Biochemist: A tyrosine stands out from one helix of the site, near a methionine and a lysine. It belongs to our target, the surface-adhesin protein E-like domain-containing protein from Acinetobacter.

The target sequence is: MKKYLLASLMIIYGNSYANTDYHPDDYSYQDIIKYREMINTIPNDKFLKSLSSLYAISPEINKTTTLRPNDIILKTDNTVTVWFTRKLLKDDSLTYPIKLRTGDKVKQQYNIDCYNYRSALLNTIVYRGHSVLTSHKESYESYNDITPQTVLASVATRACIFQAALERKKLLISE

The starting minibinder, 81 residues long, is: MIKVIDDPEEQIKFLKRLEKKAIKKYDKNGDGGIDPQFQLRLWLIALLLLMEPDEETAEKMAKKYKGDKKIVDLIKEVQDE

Structure prediction before any mutation:
């Protein structure tokens, strides 16, 4: 049922706060704009030649979360679709209907609106080993503000930097 | 003085060395990680300066963004090794 899966997602995000409880520098939407502008300062020929170097960045965002550059897909309207994976470091019995265990992987798909800095959850899949424990596709795209200092905020920052790189690549190739 | 690296394979080698050094210097908990936004800034600034190194540009970055000064200093340190 949609409410049960939504409640599980909120608990999972709460545990993400606990599992990533160190204080990175506070980065705002303005910091994202700064990094996107830096991508546009690279000379055209050097940008295209060096794009593979940008894509070689480690997919690990922190000790539990991975976002592979190839899992960031450009959409229209300053939006990207991303898949990212979070690995549980400890059991989580507060989740419902499925209790999560250490080593379970939560894979989530989001649309990230890099212009308004909002996100919409599209899919959640929970794995235990090779098995899908649960899977839920959202019926509607509901956009919400991205809360600072969360796993989602770190995902969105990287996703929106790559969105700018992908947009620039698209423009340079079409010319 | 930051030296040009135009070859993608050599860029990746340097960026990985730079990241390893940053982890050693800034990994507070010893878990092999650094702040993801700092990691992304590290790669972006390093790529810019390796492709078109300019001491004036490096100084502007170091003055404009204090976190970026750490990155510029680290780039120079790694290139001097």
């Amino acid at each position: 049922m949609k409410k049960y899966l939504l409640a599980s997602l909120m608990i999972i995000y709460g545990n993400s706060y606990a599992n990533t409880d160190y204080h990175p520098d506070d980065y705002s939407y303005q910091d994202i704009i700064k990094y996107r502008e830096m991508i546009n300062t690279i000379p055209n020929d050097k940008f295209l030649k060096s794009l593979s170097s940008l894509y070689a960045i480690s997919p690990e965002i922190n000790k539990t979360t991975t976002l592979r550059p190839n899992d960031i897909i450009l959409k229209t309207d300053n939006t990207v679709t991303v898949w990212f994976t979070r690995k549980l470091l400890k059991d989580d019995s507060l989740t419902y209907p499925i209790k999560l265990r250490t080593g379970d992987k939560v894979k989530q798909q989001y649309n990230i609106d890099c212009y308004n800095y909002r996100s919409a959850l599209l899919n959640t899949i929970v794995y235990r080993g090779h098995s899908v424990l649960t899977s839920h596709k959202e019926s509607y795209e509901s956009y919400n503000d991205i809360t600072p200092q969360t796993v989602l905020a770190s995902v969105a920052t990287r996703a929106c930097i790559f969105q700018a790189a992908l947009e620039r690549k698209k423009l340079l190739i079409s010319e | 003085m930051i030296k040009v690296i135009d070859d993608p394979e050599e860029q990746i080698k340097f960026l990985k060395r730079l990241e390893k050094k940053a982890i050693k210097k800034y990994d507070k908990n010893g878990d092999g990680g650094i702040d993801p936004q700092f990691q992304l800034r590290l790669w972006l600034i390093a790529l810019l300066l390796l492709m078109e190194p300019d001491e004036e540009t490096a100084e502007k970055m170091a003055k404009k963004y204090k976190g970026d000064k750490k990155i510029v200093d680290l780039i120079k340190e790694v290139q001097d090794e």

How do they meet?

Structural biologist: That tyrosine is the target's Y35. The binder's second helix lies against it and supplies most of the interface, with additions from the first and third. Every structure and binding effect here is computed, so none should be taken as a laboratory result. Each round is compared with the parent, the best design so far.

Biochemist: What does the swap E19S do?

Structural biologist: E19, in the binder's first helix, only grazes target S58. The swap is predicted to be strongly deleterious. Serine holds no lasting contact, and binder M51 loses a backbone hydrogen bond to target K46, but the contacts hardly explain so large an effect.

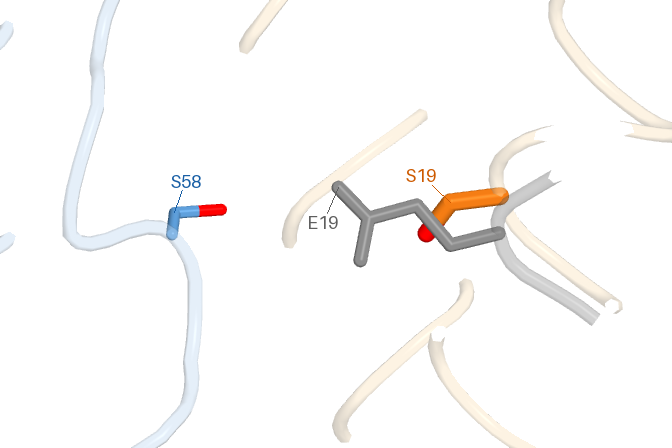
E19S near target S58, with the old side chain gray, the new one orange and target residues blue. Each close-up shows one of several predicted models, with close polar atoms joined by dashes; the text counts only contacts that most of the models share.

Biochemist: And M51Q?

Structural biologist: M51, in the second helix, rests against target I42, K46 and S50. Predicted binding is much weaker. No reliable pose emerges, so I can only infer that a polar amide poorly replaces a greasy side chain there.

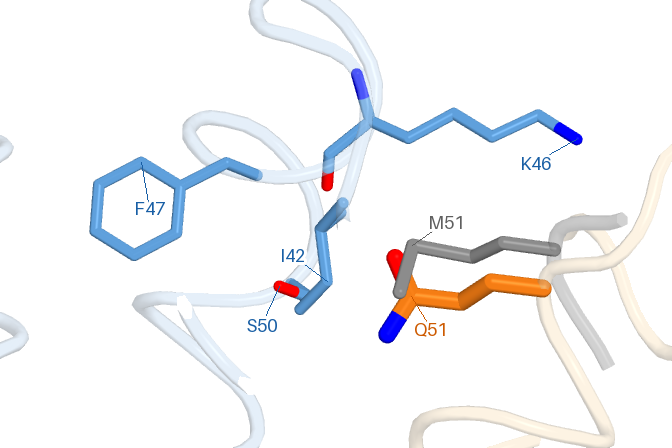
M51Q with target I42, K46, F47 and S50.

Biochemist: What about P36I/L44V?

Structural biologist: Both sit in the second helix, P36 touching target I61, and L44 touching Y35, M38 and I161. The pair comes out far behind in the prediction, without a trustworthy pose. Both new residues are beta-branched, which may suit the helix badly, but neither can be blamed alone.

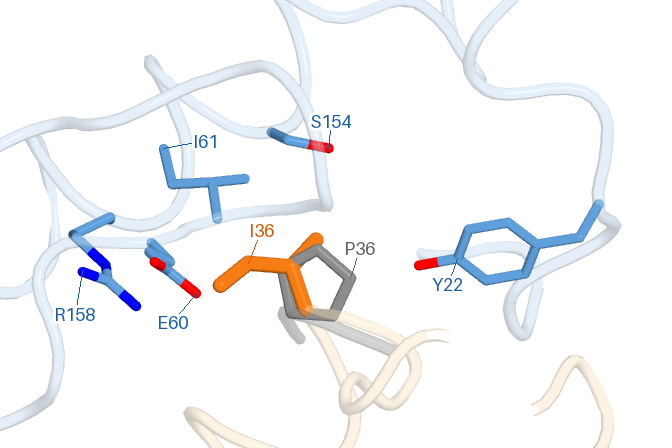
P36I, laid onto the parent's pose, with target Y22, E60, I61, S154 and R158.

Biochemist: How does G33Y fare?

Structural biologist: G33 lies in a binder loop and has no regular partner on the target. This swap is expected to help greatly. The tyrosine hydrogen-bonds to target E60 and lies against N62 and K63, probably extending the interface onto a loop that glycine cannot reach. This becomes the parent.

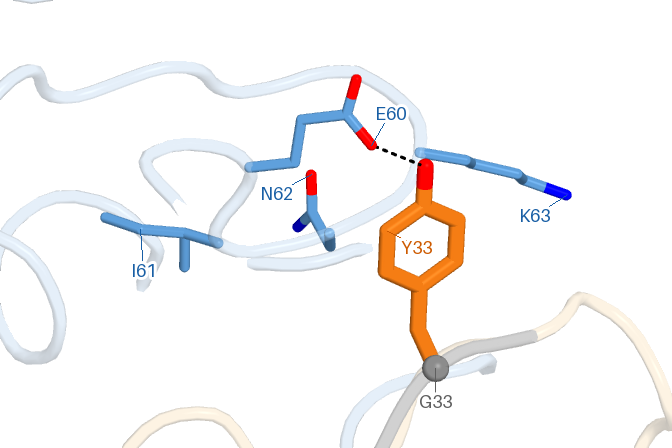
G33Y with target E60, I61, N62 and K63.

Biochemist: What happens with W43S/L44A?

Structural biologist: In the second helix, W43 covers target L54, A56 and I57 and hydrogen-bonds to the S53 backbone, while L44 meets target Y35, M38 and I161. Together the swaps are predicted to be harmful. Serine keeps only I57, alanine only Y35, and the pose shifts. The small residues presumably leave the hydrophobic center underfilled.

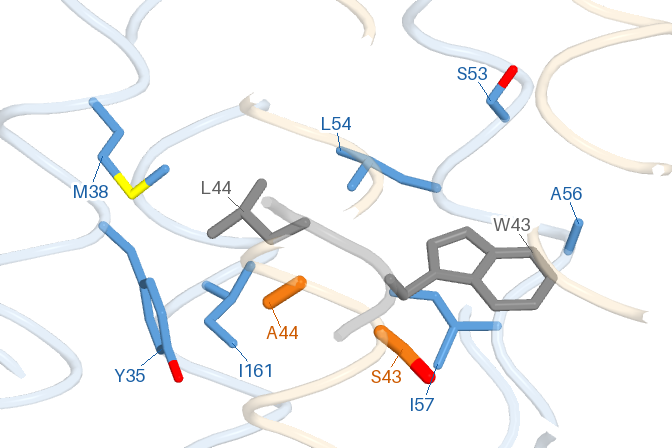
W43S/L44A with target Y35, M38, S53, L54, A56, I57 and I161.

Biochemist: And Y65F?

Structural biologist: Y65, in the third helix, leans on target Y35 and M38 in this parent. The swap is predicted to be neutral. Phenylalanine touches target K34 instead, and the hydroxyl appears dispensable. The parent stays as it is.

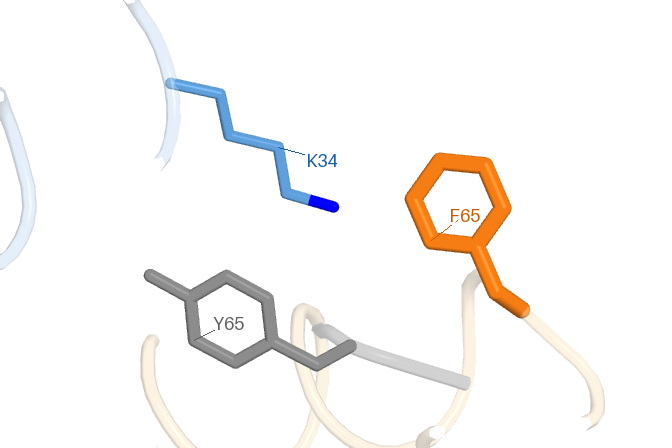
Y65F near target K34, with the parent laid onto the new pose.

Biochemist: What about P36K/F38M?

Structural biologist: In the second helix, P36 now contacts target I61 and S154, and F38 just brushes Y27. The pair is expected to hurt badly. Lysine touches target I61 and N62, methionine finds no stable partner, and binder Q39 loses its hydrogen bond to target R158. Both rounds replacing P36 suggest that proline helps shape this helix, though neither isolates it.

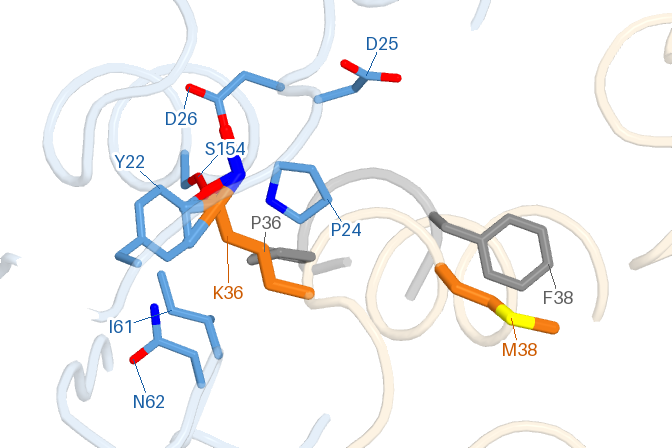
P36K/F38M with target Y22, P24, D25, D26, I61, N62 and S154.

Biochemist: And W43S/D68P?

Structural biologist: W43 sits on the target's S53 to I57 stretch, and D68, in a binder loop, hydrogen-bonds to target Y35. Predicted binding is weaker. Serine again retains only I57, and proline makes no persistent contact. Either loss could be responsible.

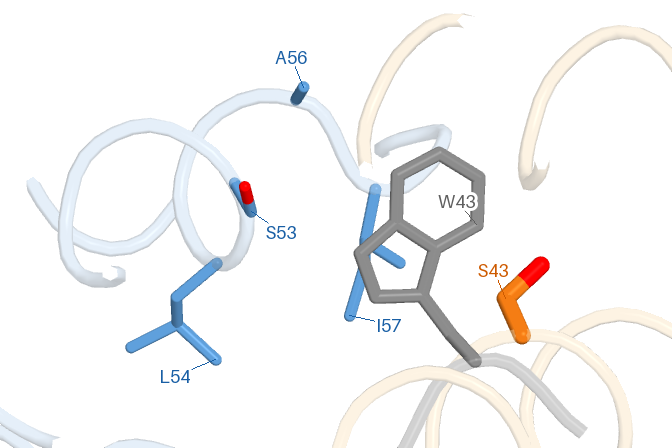
W43S with target S53, L54, A56 and I57.

Biochemist: What does D73E do?

Structural biologist: D73, in the fourth helix, has no sustained contact with the target. The variant comes out ahead in the prediction. Glutamate has none either, so the contacts don't explain the gain, although its greater helix propensity might. The parent now carries G33Y/D73E.

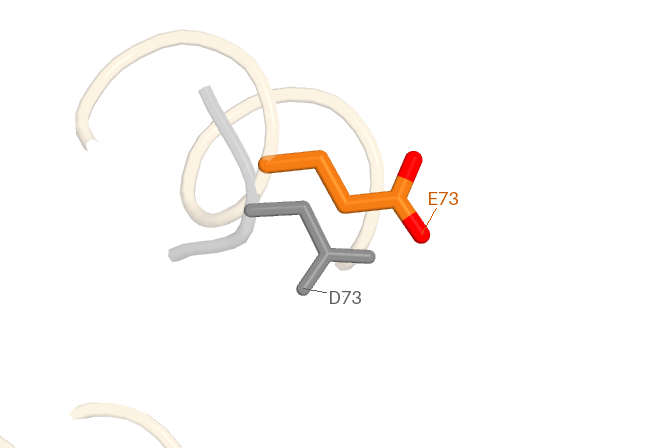
D73E, with no target residue close enough to draw.

Biochemist: How about M51F?

Structural biologist: In this parent M51 nestles against target I42 and S50. The swap is predicted to be very harmful. The ring contacts target K46, K49 and S50 but misses I42. Given the glutamine result, the position seems to need a side chain that is both nonpolar and flexible.

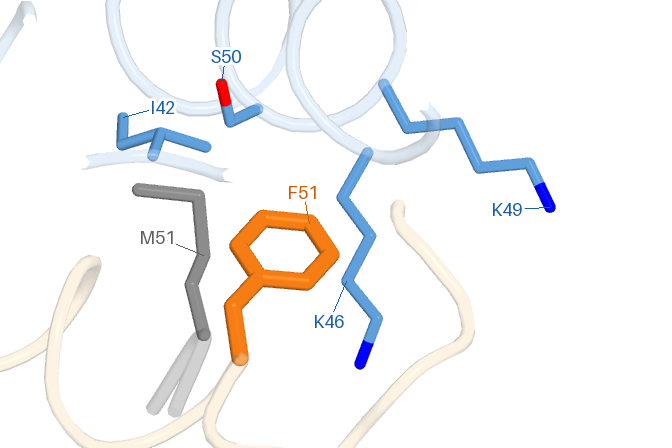
M51F with target I42, K46, K49 and S50.

Biochemist: And I12M?

Structural biologist: I12, in the first helix, presses on target S53 and A56. This one comes out behind in the prediction. Methionine reaches the same residues, so the contacts offer little explanation. Perhaps the stiffer isoleucine fits more snugly.

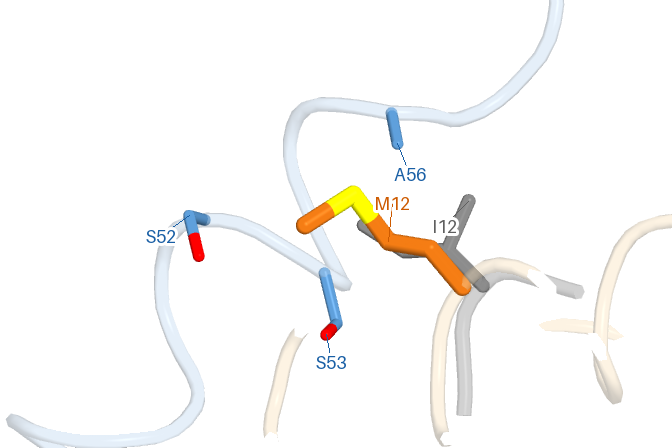
I12M with target S52, S53 and A56.

Biochemist: What happens with Y33L?

Structural biologist: The binder's loop tyrosine engages target E60, N62 and K63. Replacing it is predicted to be deleterious. Leucine still lies against N62 and K63 but cannot hydrogen-bond to E60, suggesting that the hydroxyl, or the ring's reach, contributes.

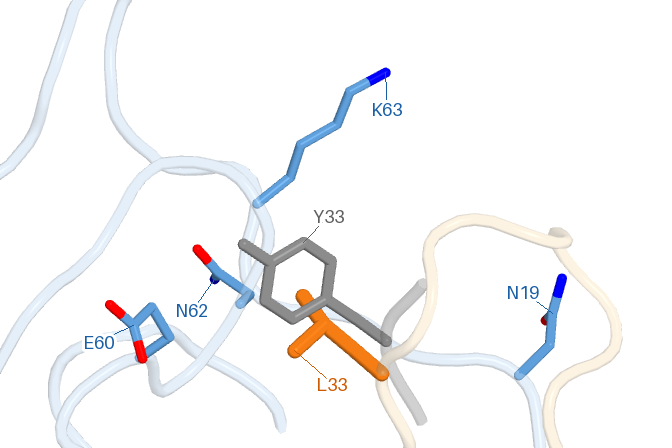
Y33L with target N19, E60, N62 and K63.

Biochemist: And I45D/Y65F?

Structural biologist: I45, in the second helix, touches target Y35, and binder Y65 touches Y35 and M38. The pair is predicted to be beneficial and joins the parent. Aspartate forms a salt bridge with target K34 and hydrogen-bonds to Y35 while still resting against it, and phenylalanine keeps M38. Since Y65F alone is neutral in an earlier parent, the aspartate's polar pairing is the likelier cause.

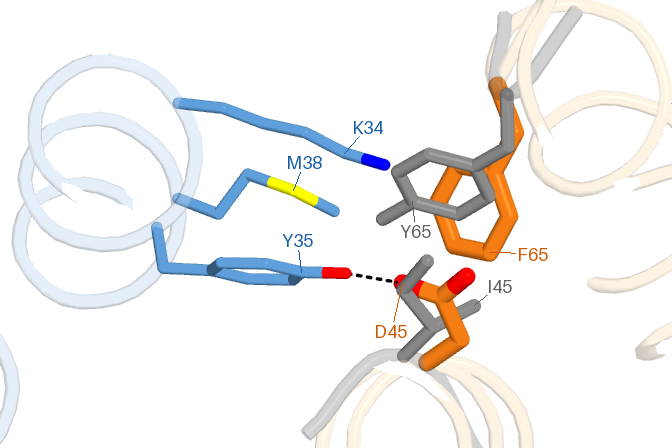
I45D/Y65F with target K34, Y35 and M38.

Biochemist: What about W43L?

Structural biologist: Here W43 covers target A56 and I57 and donates its hydrogen bond to the S53 backbone. The swap is expected to hurt. Leucine holds only I57. With this position changed alone, it appears that hydrophobicity is insufficient without the indole's breadth or its NH.

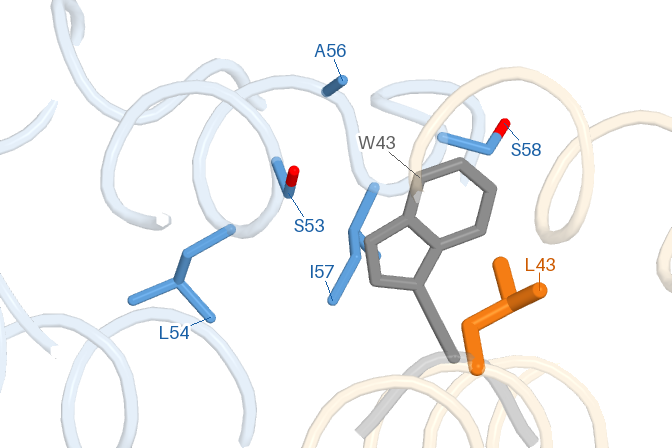
W43L with target S53, L54, A56, I57 and S58.

Biochemist: And I12A?

Structural biologist: I12 still sits against target S53 and A56. With alanine, predicted binding is weaker. Its methyl scarcely reaches either residue, probably leaving a gap that a new hydrogen bond from binder K16 to the target's A56 backbone cannot offset.

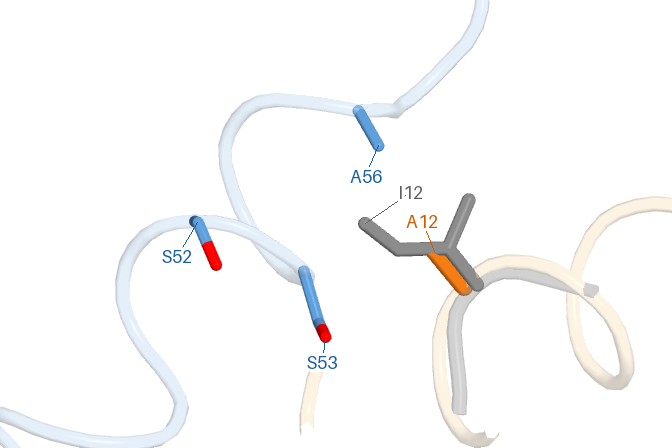
I12A with target S52, S53 and A56.

Biochemist: Which design is best overall?

Structural biologist: The one carrying G33Y/I45D/Y65F/D73E. It comes out far ahead of the start in the prediction, with a confidently modelled interface.

Its sequence is: MIKVIDDPEEQIKFLKRLEKKAIKKYDKNGDGYIDPQFQLRLWLDALLLLMEPDEETAEKMAKKFKGDKKIVELIKEVQDE

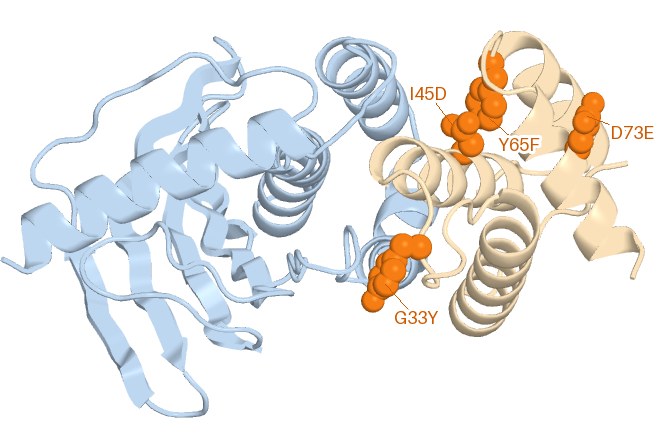
The final complex, with the target pale blue, the binder pale orange and side chains that differ from the start as orange spheres.

Biochemist: So what does this target want from a binder?

Structural biologist: The predictions favor a largely hydrophobic helix face with polar partners around it. Binder L44, L47 and L48 cover target Y35, M38, I42, L54 and I161. Tryptophan is preferred at binder position 43, flexible methionine at 51, and isoleucine at 12, against target S53 and A56.

Around that center, they favor tyrosine at binder position 33 for the target's E60 to K63 loop, and probably aspartate at 45 for target K34 and Y35. Binder R41 pairs with target D31, and binder Q11 with target S50 and S53, though no swap tests them. Position 65 accepts tyrosine or phenylalanine, and glutamate is preferred at 19 and 73 for reasons the contacts leave open.

They argue against shrinking 12, 33 or 43, putting methionine at 12, or placing an amide or a rigid ring at 51. Keeping P36 and L44 also looks prudent, although that evidence comes only from paired swaps.